# Mutating a nanobody against a putative antidote protein

A surface that mixes oily and charged side chains poses a chemical problem. A binder can gain by covering the oily groups, but each charge it buries loses water and needs a partner in return. The site studied here was such a surface, formed by helices and adjoining loops of a putative addiction module antidote protein from Parachlamydiaceae, possibly a single domain of it.

Target sequence: MRKLQSYKEQLVERLKDSEYASAYLKACLDESFETNDIGVFQLAIRNVVEAHGGMTEISSKIDVNRESFYKSLSEKGNAKFFTLANAIKACGLEMDFHPIGV

Starting nanobody: EVQLVESGGGLVQAGGSLRLSCAASGSISDDRYQRWYRQAPGKQRELVASIDPDGDISYVDSVKGRFTISRDNAENTLYLQMNSLKPEDTAVYYCWDFDFTLGPVSYWGQGTQVTVSS

Predicted complex (target, then binder):
């Protein structure tokens, strides 16, 4: 019998594509702004980290405790801005700013 | 495409209870962030309660100990049990559902009115 991938496993595979991961993070950040709650964005970063080496590798790259890093990217997490930004950079992505239309 | 339908709202006296339901239909994953929001007239919509994909739950302070969020993944239904209701709980209550995997995409229900009389 062939093994079926879970929805989460399918997402992690798609997130290995850096173009998809970039668009994914943007969409999740926009949702966090719409709902005035960072939780969606933090959990989105956790999914991208899983696709780009996993918690152990990424936490080592950014020199943070793995357990603390994982917890900071949860519903109840309160990740510092530099933690979020460094995690994104360690996944091969960077934050960029564009003027609001007119 | 997903549709969310709230039910269970109504008029209740202070101290009373209501149970809200939000039934989801369509193609949905098991990797969802689910919340209840509320909006009183002339006010901004505010978070009431949430369940993340890991099952971690949080509440806004004003409802802690009085409201209970839960979900039934077999029925694709989100619940909000509201006890010890106060007039300040009067609002339209919305369910919100975010699918990390089939999305990223969010869905909003139409809202259900909760009115708590003093």
């Amino acid at each position: 019998m062939r093994k079926l991938q879970s929805y989460k496993e399918q997402l992690v595979e798609r997130l290995k594509d850096s173009e998809y991961a970039s668009a994914y993070l943007k969409a999740c950040l926009d949702e966090s702004f719409e709902t005035n709650d960072i939780g969606v964005f933090q959990l989105a970063i956790r999914n991208v980290v899983e696709a780009h080496g996993g918690m152990t590798e990424i936490s080592s790259k950014i020199d943070v405790n793995r357990e603390s890093f994982y917890k900071s990217l949860s519903e109840k997490g309160n990740a510092k801005f530099f933690t979020l930004a460094n995690a994104i950079k360690a996944c091969g992505l960077e934050m960029d700013f564009h003027p609001i239309g007119v | 495409e997903v549709q969310l339908v709230e039910s269970g709202g109504g008029l209740v006296q202070a101290g009373g209870s209501l149970r809200l339901s939000c039934a989801a239909s369509g193609s949905i994953s098991d990797d969802r962030y689910q919340r209840w929001y509320r909006q009183a007239p002339g006010k901004q919509r505010e978070l009431v309660a949430s369940i993340d994909p890991d099952g971690d739950i949080s509440y806004v302070d004003s409802v802690k100990g009085r409201f209970t969020i839960s979900r039934d993944n077999a029925e694709n239904t989100l619940y909000l049990q509201m006890n010890s209701l106060k007039p300040e709980d009067t609002a339209v209550y919305y369910c919100w559902d975010f699918d990390f995997t089939l999305g990223p995409v969010s869905y909003w229900g139409q809202g259900t009115q909760v009115t708590v009389s003093s």

Numbering runs sequentially along each chain and follows no antibody scheme. All structures and outcomes were computed, and none was tested by experiment.

In the starting model, the nanobody's third binding loop, CDR3, lay across the target's helices. CDR1 reached from the target's Tyr7 to its Asp37 and Glu75, while CDR2 faced its Glu75 and Arg46. Each step mutated the best design so far, called the reference, and was compared with it.

## Step 1: Glutamate in place of Asp52

The binder's Asp52, in CDR2, rested against the target's Glu75. Lengthening it to glutamate was predicted to impair binding severely. No reliable bound arrangement emerged, so the cause was uncertain, but a longer acid may have pushed two negative charges too close together. The mutation was discarded.

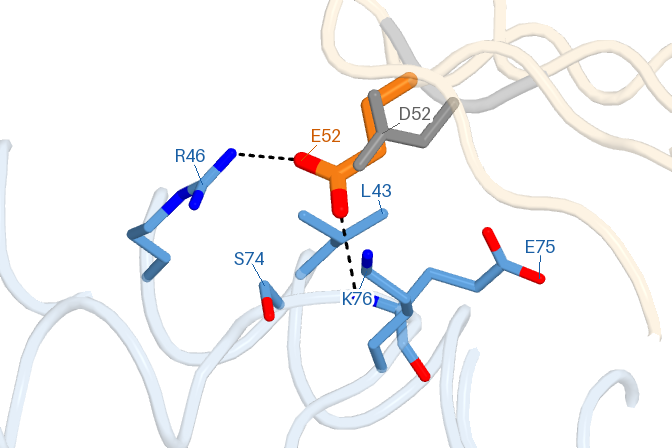
Glutamate (orange) in place of the binder's Asp52 (gray), with target residues in blue, including Arg46, Glu75 and Lys76. The close-ups each come from a single predicted structure, whose polar contacts are dashed; only those that persist from model to model count as bonds in the text.

## Step 2: Asparagine in place of Phe100

Phe100, in the binder's CDR3, lay against the target's Val40 and Leu43. With asparagine there, the nanobody was expected to be a much weaker binder, and it could not be placed with confidence. A small polar amide probably made a poor cover for these oily side chains. Phenylalanine stayed.

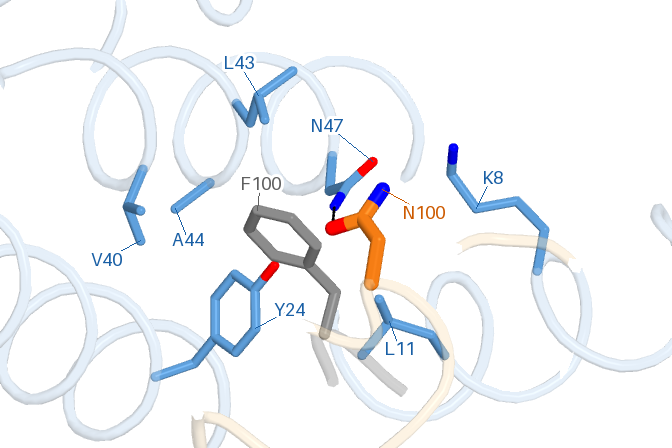
Asparagine in place of Phe100, near the target's Val40, Leu43 and Ala44.

## Step 3: Arginine in place of Tyr33

The binder's Tyr33, in CDR1, covered the target's Gly39, Val40, Leu43 and Glu75, and hydrogen-bonded to the last. The arginine variant was predicted to bind far more weakly and was dropped. Its bound position was unresolved. Arginine can pair with glutamate, but burying its charge beside valine and leucine may have cost more than pairing could repay.

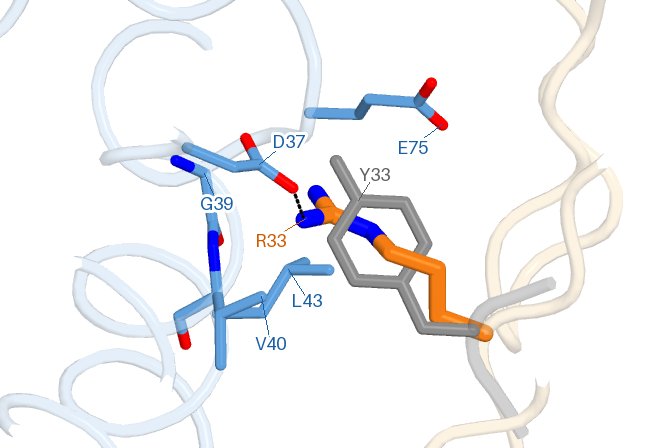
Arginine in place of Tyr33, with the target's Asp37, Val40, Leu43 and Glu75.

## Step 4: Leucine in place of Ser106

Ser106, late in the binder's CDR3, hydrogen-bonded to the target's Glu31. Leucine was predicted to impair binding greatly, and no dependable complex was obtained. Its side chain cannot donate a hydrogen bond, so it may have crowded the carboxylate while depriving it of a partner. Serine was retained.

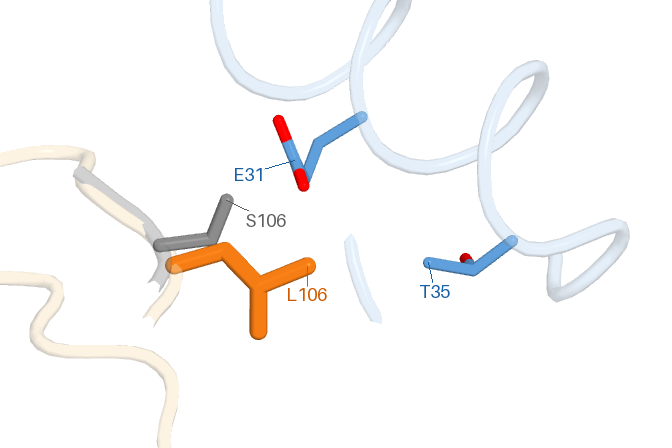
Leucine in place of Ser106, beside the target's Glu31 and Thr35.

## Step 5: Glutamate in place of Asp31 and arginine in place of Ser50

The binder's Asp31, in CDR1, grazed the target's Lys8 and Leu11, while its Ser50, in CDR2, hydrogen-bonded to the target's Glu75. The double mutant was expected to be a far weaker binder and was set aside. It had no trustworthy bound arrangement. Arginine might have been too bulky for a serine's space, but the two effects could not be separated.

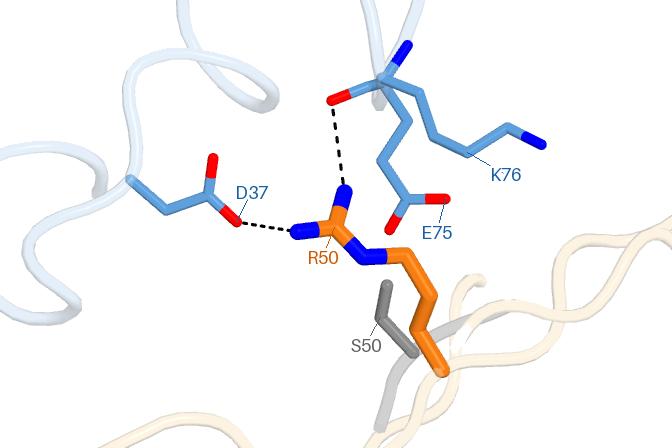
Arginine in place of Ser50, with the target's Asp37, Glu75 and Lys76.

## Step 6: Isoleucine in place of Phe98

The ring of the binder's Phe98, in CDR3, sat against the target's Cys28, Glu31 and Val40. Isoleucine was predicted to make binding much weaker, and the placement of the nanobody became uncertain. The side chain was still hydrophobic, which suggested that size or shape mattered as well. The reference was unchanged.

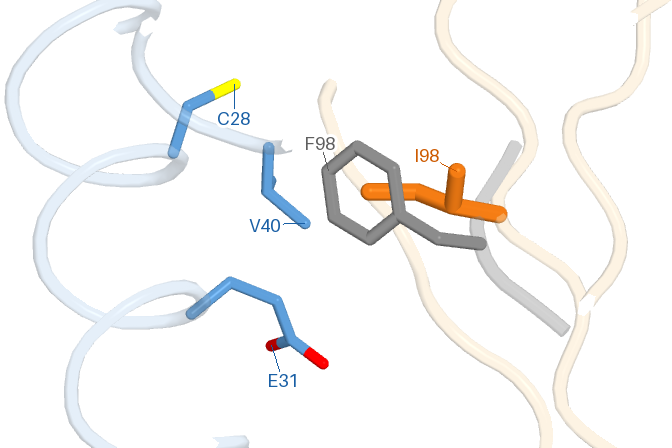
Isoleucine in place of Phe98, facing the target's Cys28, Glu31 and Val40.

## Step 7: Leucine in place of Phe98

Leucine, which branches farther from the backbone than isoleucine, replaced the same binder ring beside the target's Cys28, Glu31 and Val40. This variant was predicted to bind far more weakly, again without a credible complex, and was discarded. Since neither isomer served, the site probably favored the reach and flat face of the ring.

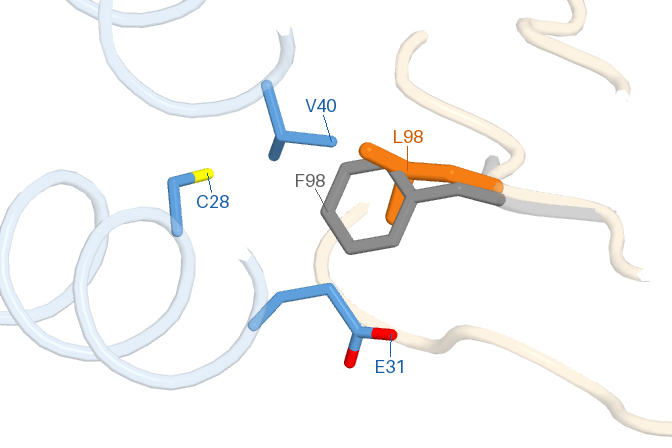
Leucine in place of Phe98, overlaid on the reference complex near the target's Cys28, Glu31 and Val40.

## Step 8: Proline in place of Tyr33

Proline replaced the binder tyrosine that spanned the target's Gly39, Val40, Leu43 and Glu75. It was predicted to impair binding heavily and was not kept. No convincing complex was available to inspect. Proline restricts the backbone and lacks an amide hydrogen, so it may have distorted the end of CDR1.

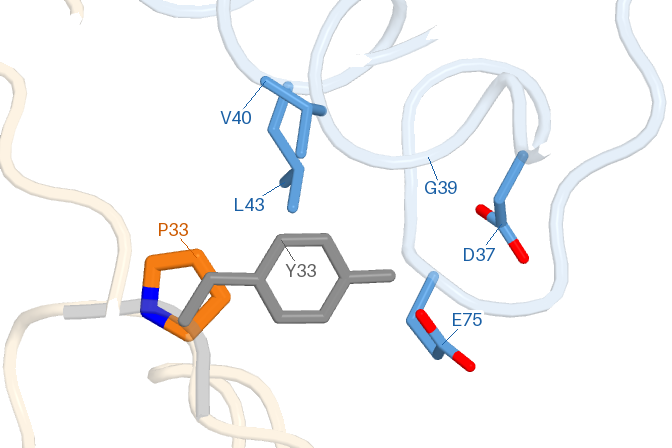
Proline in place of Tyr33, overlaid on the reference complex near the target's Gly39, Val40, Leu43 and Glu75.

## Step 9: Glutamine in place of Leu102

The binder's Leu102, in CDR3, only brushed the target's Tyr7. With glutamine, predicted binding was about the same. The new side chain made no consistent contact, and the nanobody sat differently on the target. Leucine had perhaps contributed little, although the altered arrangement clouded that reading. The starting design remained the reference.

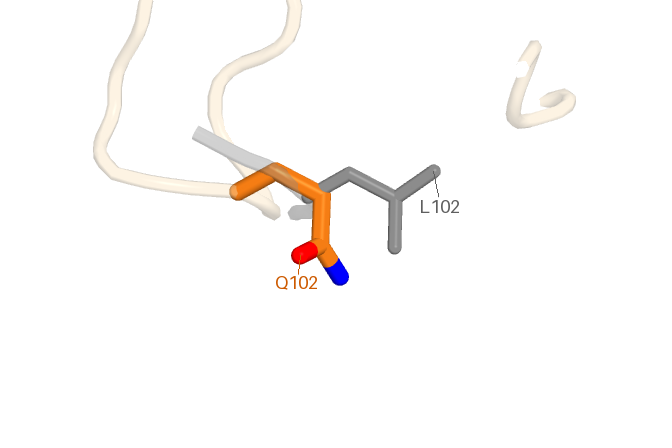
Glutamine in place of Leu102, with the earlier binder overlaid on the new arrangement and no target residue near enough to draw.

## Step 10: Glutamine in place of Asp31

The binder's Asp31, in faint contact with the target's Lys8 and Leu11, was this time mutated alone. The glutamine variant was predicted to bind more tightly and became the reference. Gln31 settled against the target's Lys8. Removing an acid near a lysine might seem costly, but the aspartate had formed no salt bridge. A longer, neutral side chain probably reached the lysine better and was easier to take out of water.

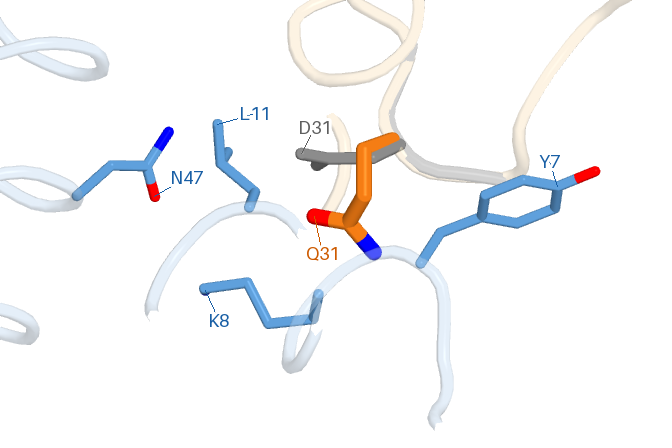
Glutamine in place of Asp31, with the target's Tyr7, Lys8, Leu11 and Asn47.

## Step 11: Tyrosine in place of Trp96

The binder's Trp96, at the base of CDR3, hydrogen-bonded to the target's Glu31 and pressed against that residue, Thr35 and Val40. Tyrosine was expected to give a much weaker binder and was rejected. It preserved the bond and the contacts with Glu31 and Thr35, but fell short of Val40. Elsewhere, the binder's Ser58 stopped packing against the target's Glu75, and its Asp52 lay close to that like charge. The smaller ring may have supported the interface less well.

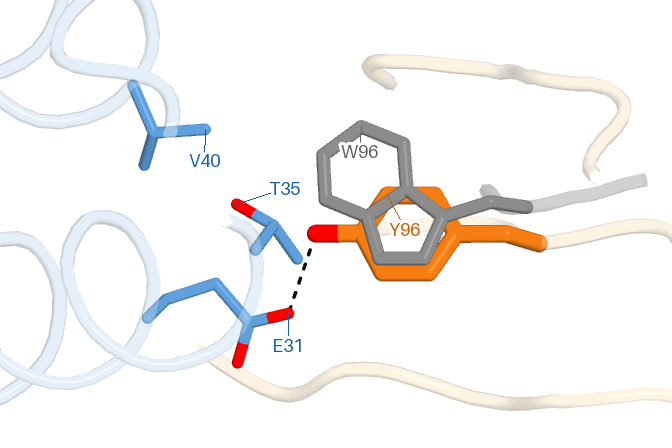
Tyrosine in place of Trp96, beside the target's Glu31, Thr35 and Val40.

## Step 12: Lysine in place of Ser29

Ser29, in the binder's CDR1, rested on the target's Tyr7. The lysine variant was predicted to bind more weakly, so serine stayed. Lysine still touched Tyr7, and local contacts did not explain the result. Farther away, the binder's Phe100 gained contact with the target's Cys28 and Ala44, but its Arg35 lost a hydrogen bond to the target's Thr35 and packing against Asp37. The long side chain may have subtly reseated the binder.

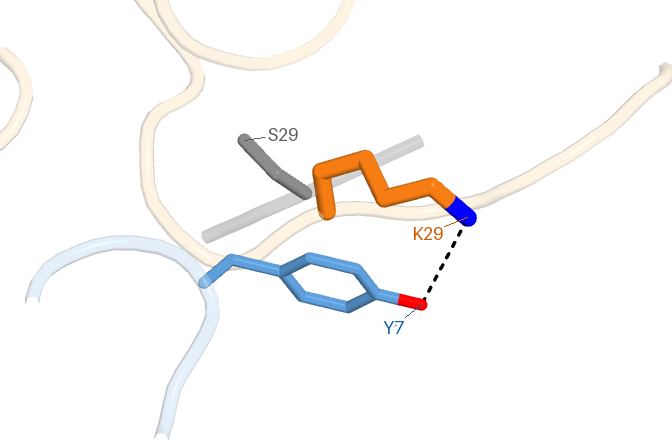
Lysine in place of Ser29, next to the target's Tyr7.

## Step 13: Threonine in place of Ser58 and tryptophan in place of Phe100

The binder's Ser58, in CDR2, hydrogen-bonded to the target's Glu75 and touched Lys76. Its Phe100 covered the target's Val40 and Leu43, with a backbone hydrogen bond to Tyr24. Together, the mutations were predicted to impair binding sharply, and neither was kept. The nanobody shifted, leaving Thr58 scarcely in reach of Glu75 and Trp100 against the target's Tyr7, Gln10, Leu11 and Arg14. Tryptophan may have been too large for the original site, though threonine could have shared the blame.

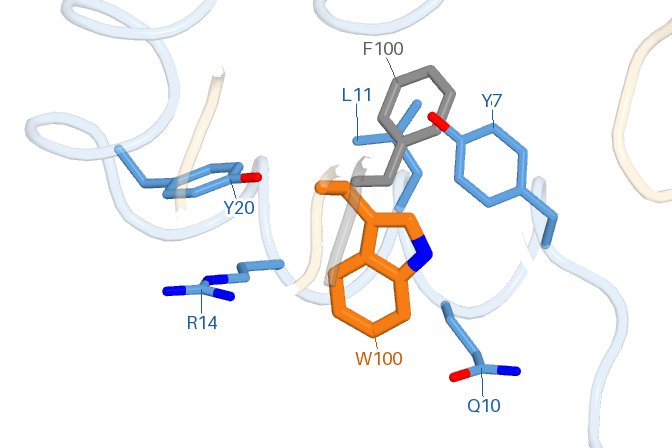
Tryptophan in place of Phe100, with the earlier binder overlaid on the new arrangement, near the target's Tyr7, Gln10, Leu11, Arg14 and Tyr20.

## Step 14: Valine in place of Thr101

The binder's Thr101, in CDR3, lay against the target's Tyr7, and its backbone hydrogen-bonded to the target's Arg14. Valine was predicted to improve binding and joined Gln31 in the reference. It kept both interactions and also packed against the target's Leu11. Valine has nearly the shape of threonine, with a methyl for the hydroxyl. That probably suited the oily neighbors, while the backbone bond needed no polar side chain.

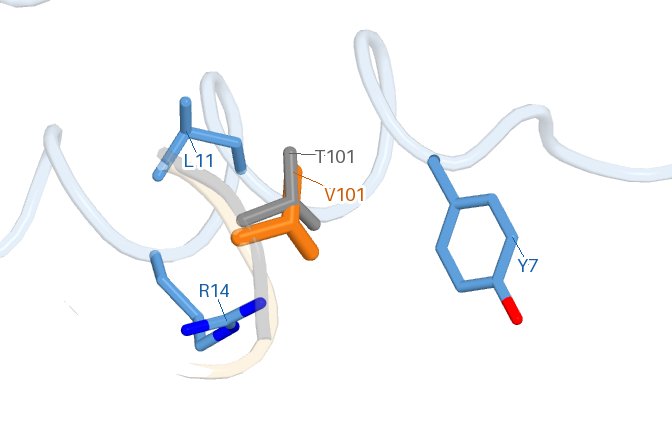
Valine in place of Thr101, with the target's Tyr7, Leu11 and Arg14.

## Step 15: Asparagine in place of Asp56 and leucine in place of Phe98

The binder's Asp56, in CDR2, just reached the target's Glu75, while its Phe98 still met the target's Cys28, Glu31 and Val40. The double mutant was expected to be a much weaker binder and was dropped. Asn56 made no lasting contact, Leu98 missed Cys28, and the binder's Trp96 lost its hold on the target's Glu31. Leucine was the likelier cause, given its large predicted penalty alone in step 7.

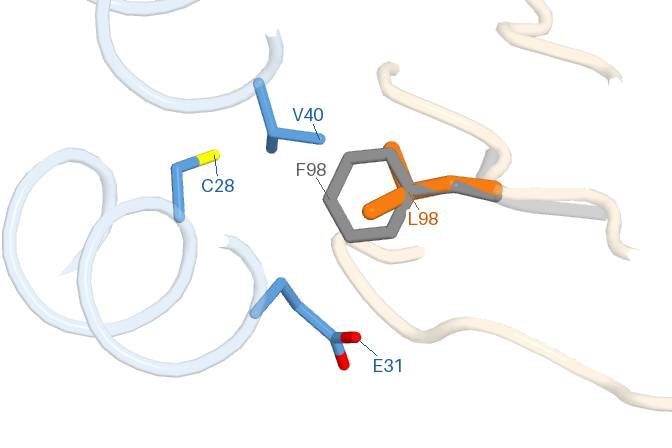
Leucine in place of Phe98, among the target's Cys28, Glu31 and Val40.

## Step 16: Leucine in place of Ile28 and valine in place of Tyr33

In the binder's CDR1, Ile28 skimmed the target's Tyr7, and Tyr33 retained its broad contact with the target's Gly39, Val40, Leu43 and Glu75, including the hydrogen bond. This variant was predicted to bind more tightly, and both mutations entered the reference.

Leu28 remained marginal, and Val33 only grazed Leu43 and Glu75. However, the binder's Arg35 gained a salt bridge to the target's Glu75, while its Ser58 let go of that residue, and its Leu102 packed against the target's Tyr7. A small side chain at position 33 may have opened the way for arginine without the charge or backbone restriction introduced in steps 3 and 8. Neither mutation was tried alone, so the credit belonged to the pair.

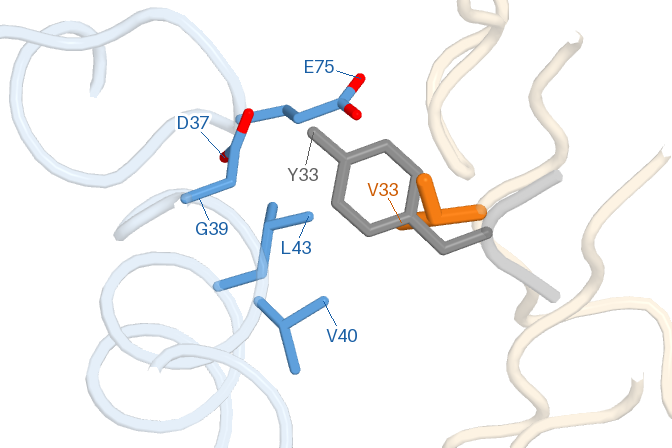
Valine in place of Tyr33, with the target's Asp37, Val40, Leu43 and Glu75.

## Step 17: Isoleucine in place of Ser29 and asparagine in place of Phe100

The binder's Ser29 touched the target's Tyr7, and its Phe100 now covered the target's Val40, Leu43 and Ala44. With both replaced, the nanobody was predicted to bind much more weakly, and the pair was discarded. In a different bound arrangement, Ile29 had no stable contact, while Asn100 lay by the target's Tyr7 with a backbone hydrogen bond to Tyr20. As step 2 suggested, asparagine alone could have accounted for the loss.

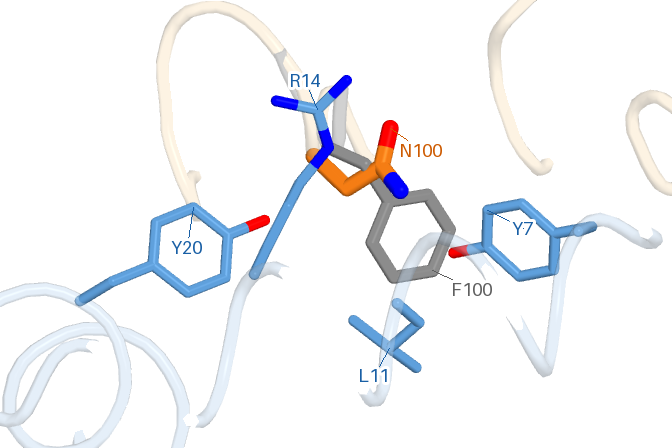
Asparagine in place of Phe100, with the earlier binder overlaid on the new arrangement, near the target's Tyr7, Leu11, Arg14 and Tyr20.

## Step 18: Proline in place of Arg35 and leucine in place of Asp54

The binder's Arg35 formed salt bridges with the target's Asp37 and Glu75. Its Asp54, in CDR2, paired with the target's Arg46 and hydrogen-bonded to Tyr70. The mutations were predicted to impair binding severely and were not adopted. No reliable complex emerged. Neither replacement could form a salt bridge, and proline may also have disturbed the fold, but their shares of the loss were unknown.

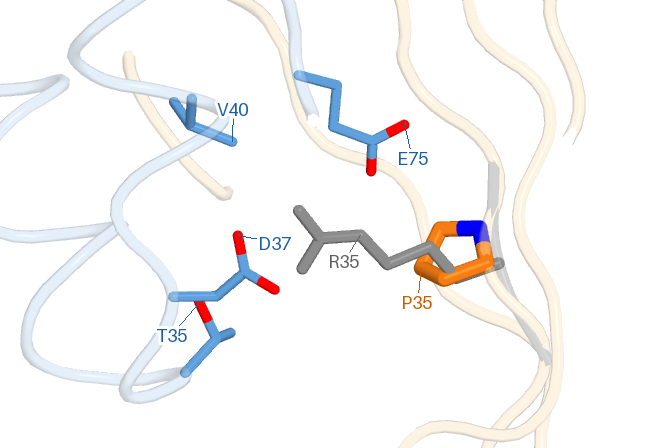
Proline in place of Arg35, overlaid on the reference complex near the target's Thr35, Asp37, Val40 and Glu75.

## The final design and what the target wants

The best design came from step 16 and carried Leu28, Gln31, Val33 and Val101. It was predicted to bind far more tightly than the starting nanobody, with a confidently modelled interface.

Final nanobody: EVQLVESGGGLVQAGGSLRLSCAASGSLSDQRVQRWYRQAPGKQRELVASIDPDGDISYVDSVKGRFTISRDNAENTLYLQMNSLKPEDTAVYYCWDFDFVLGPVSYWGQGTQVTVSS

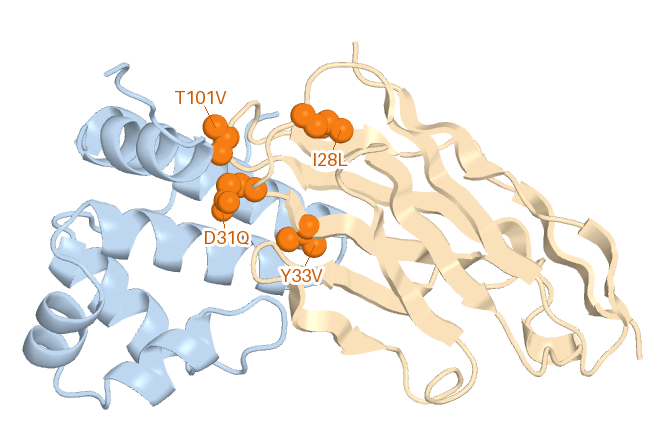
The final complex, with the target in pale blue, the binder in pale orange and the side chains that differ from the start as orange spheres.

The predictions favored a hydrophobic CDR3 against the target's helices. They preferred tryptophan at binder position 96 over the target's Glu31 and Thr35, phenylalanine at 98 against its Cys28 and Val40, and phenylalanine at 100 against its Val40, Leu43 and Ala44. Valine at 101 suited the target's Tyr7 and Leu11. The binder's Pro104 covered the target's Tyr24, Ala27 and Cys28, but was never varied.

Around this core, the predictions favored well-placed polar groups: the binder's Ser106 for the target's Glu31, and its Gln31 for the target's Lys8. The binder's Arg35 paired with the target's Asp37 and Glu75, its Ser50 with Glu75, and its Asp54 with Arg46, although none was varied alone. Position 33 accepted a small hydrophobic residue, at least alongside Leu28.

The predictions argued against smaller side chains at binder positions 96, 98 and 100, a longer acid at 52, leucine at 106, lysine at 29, and arginine or proline at 33. Overall, they favored close-fitting rings on the target's oily patches, with room left for polar partners to reach its charges.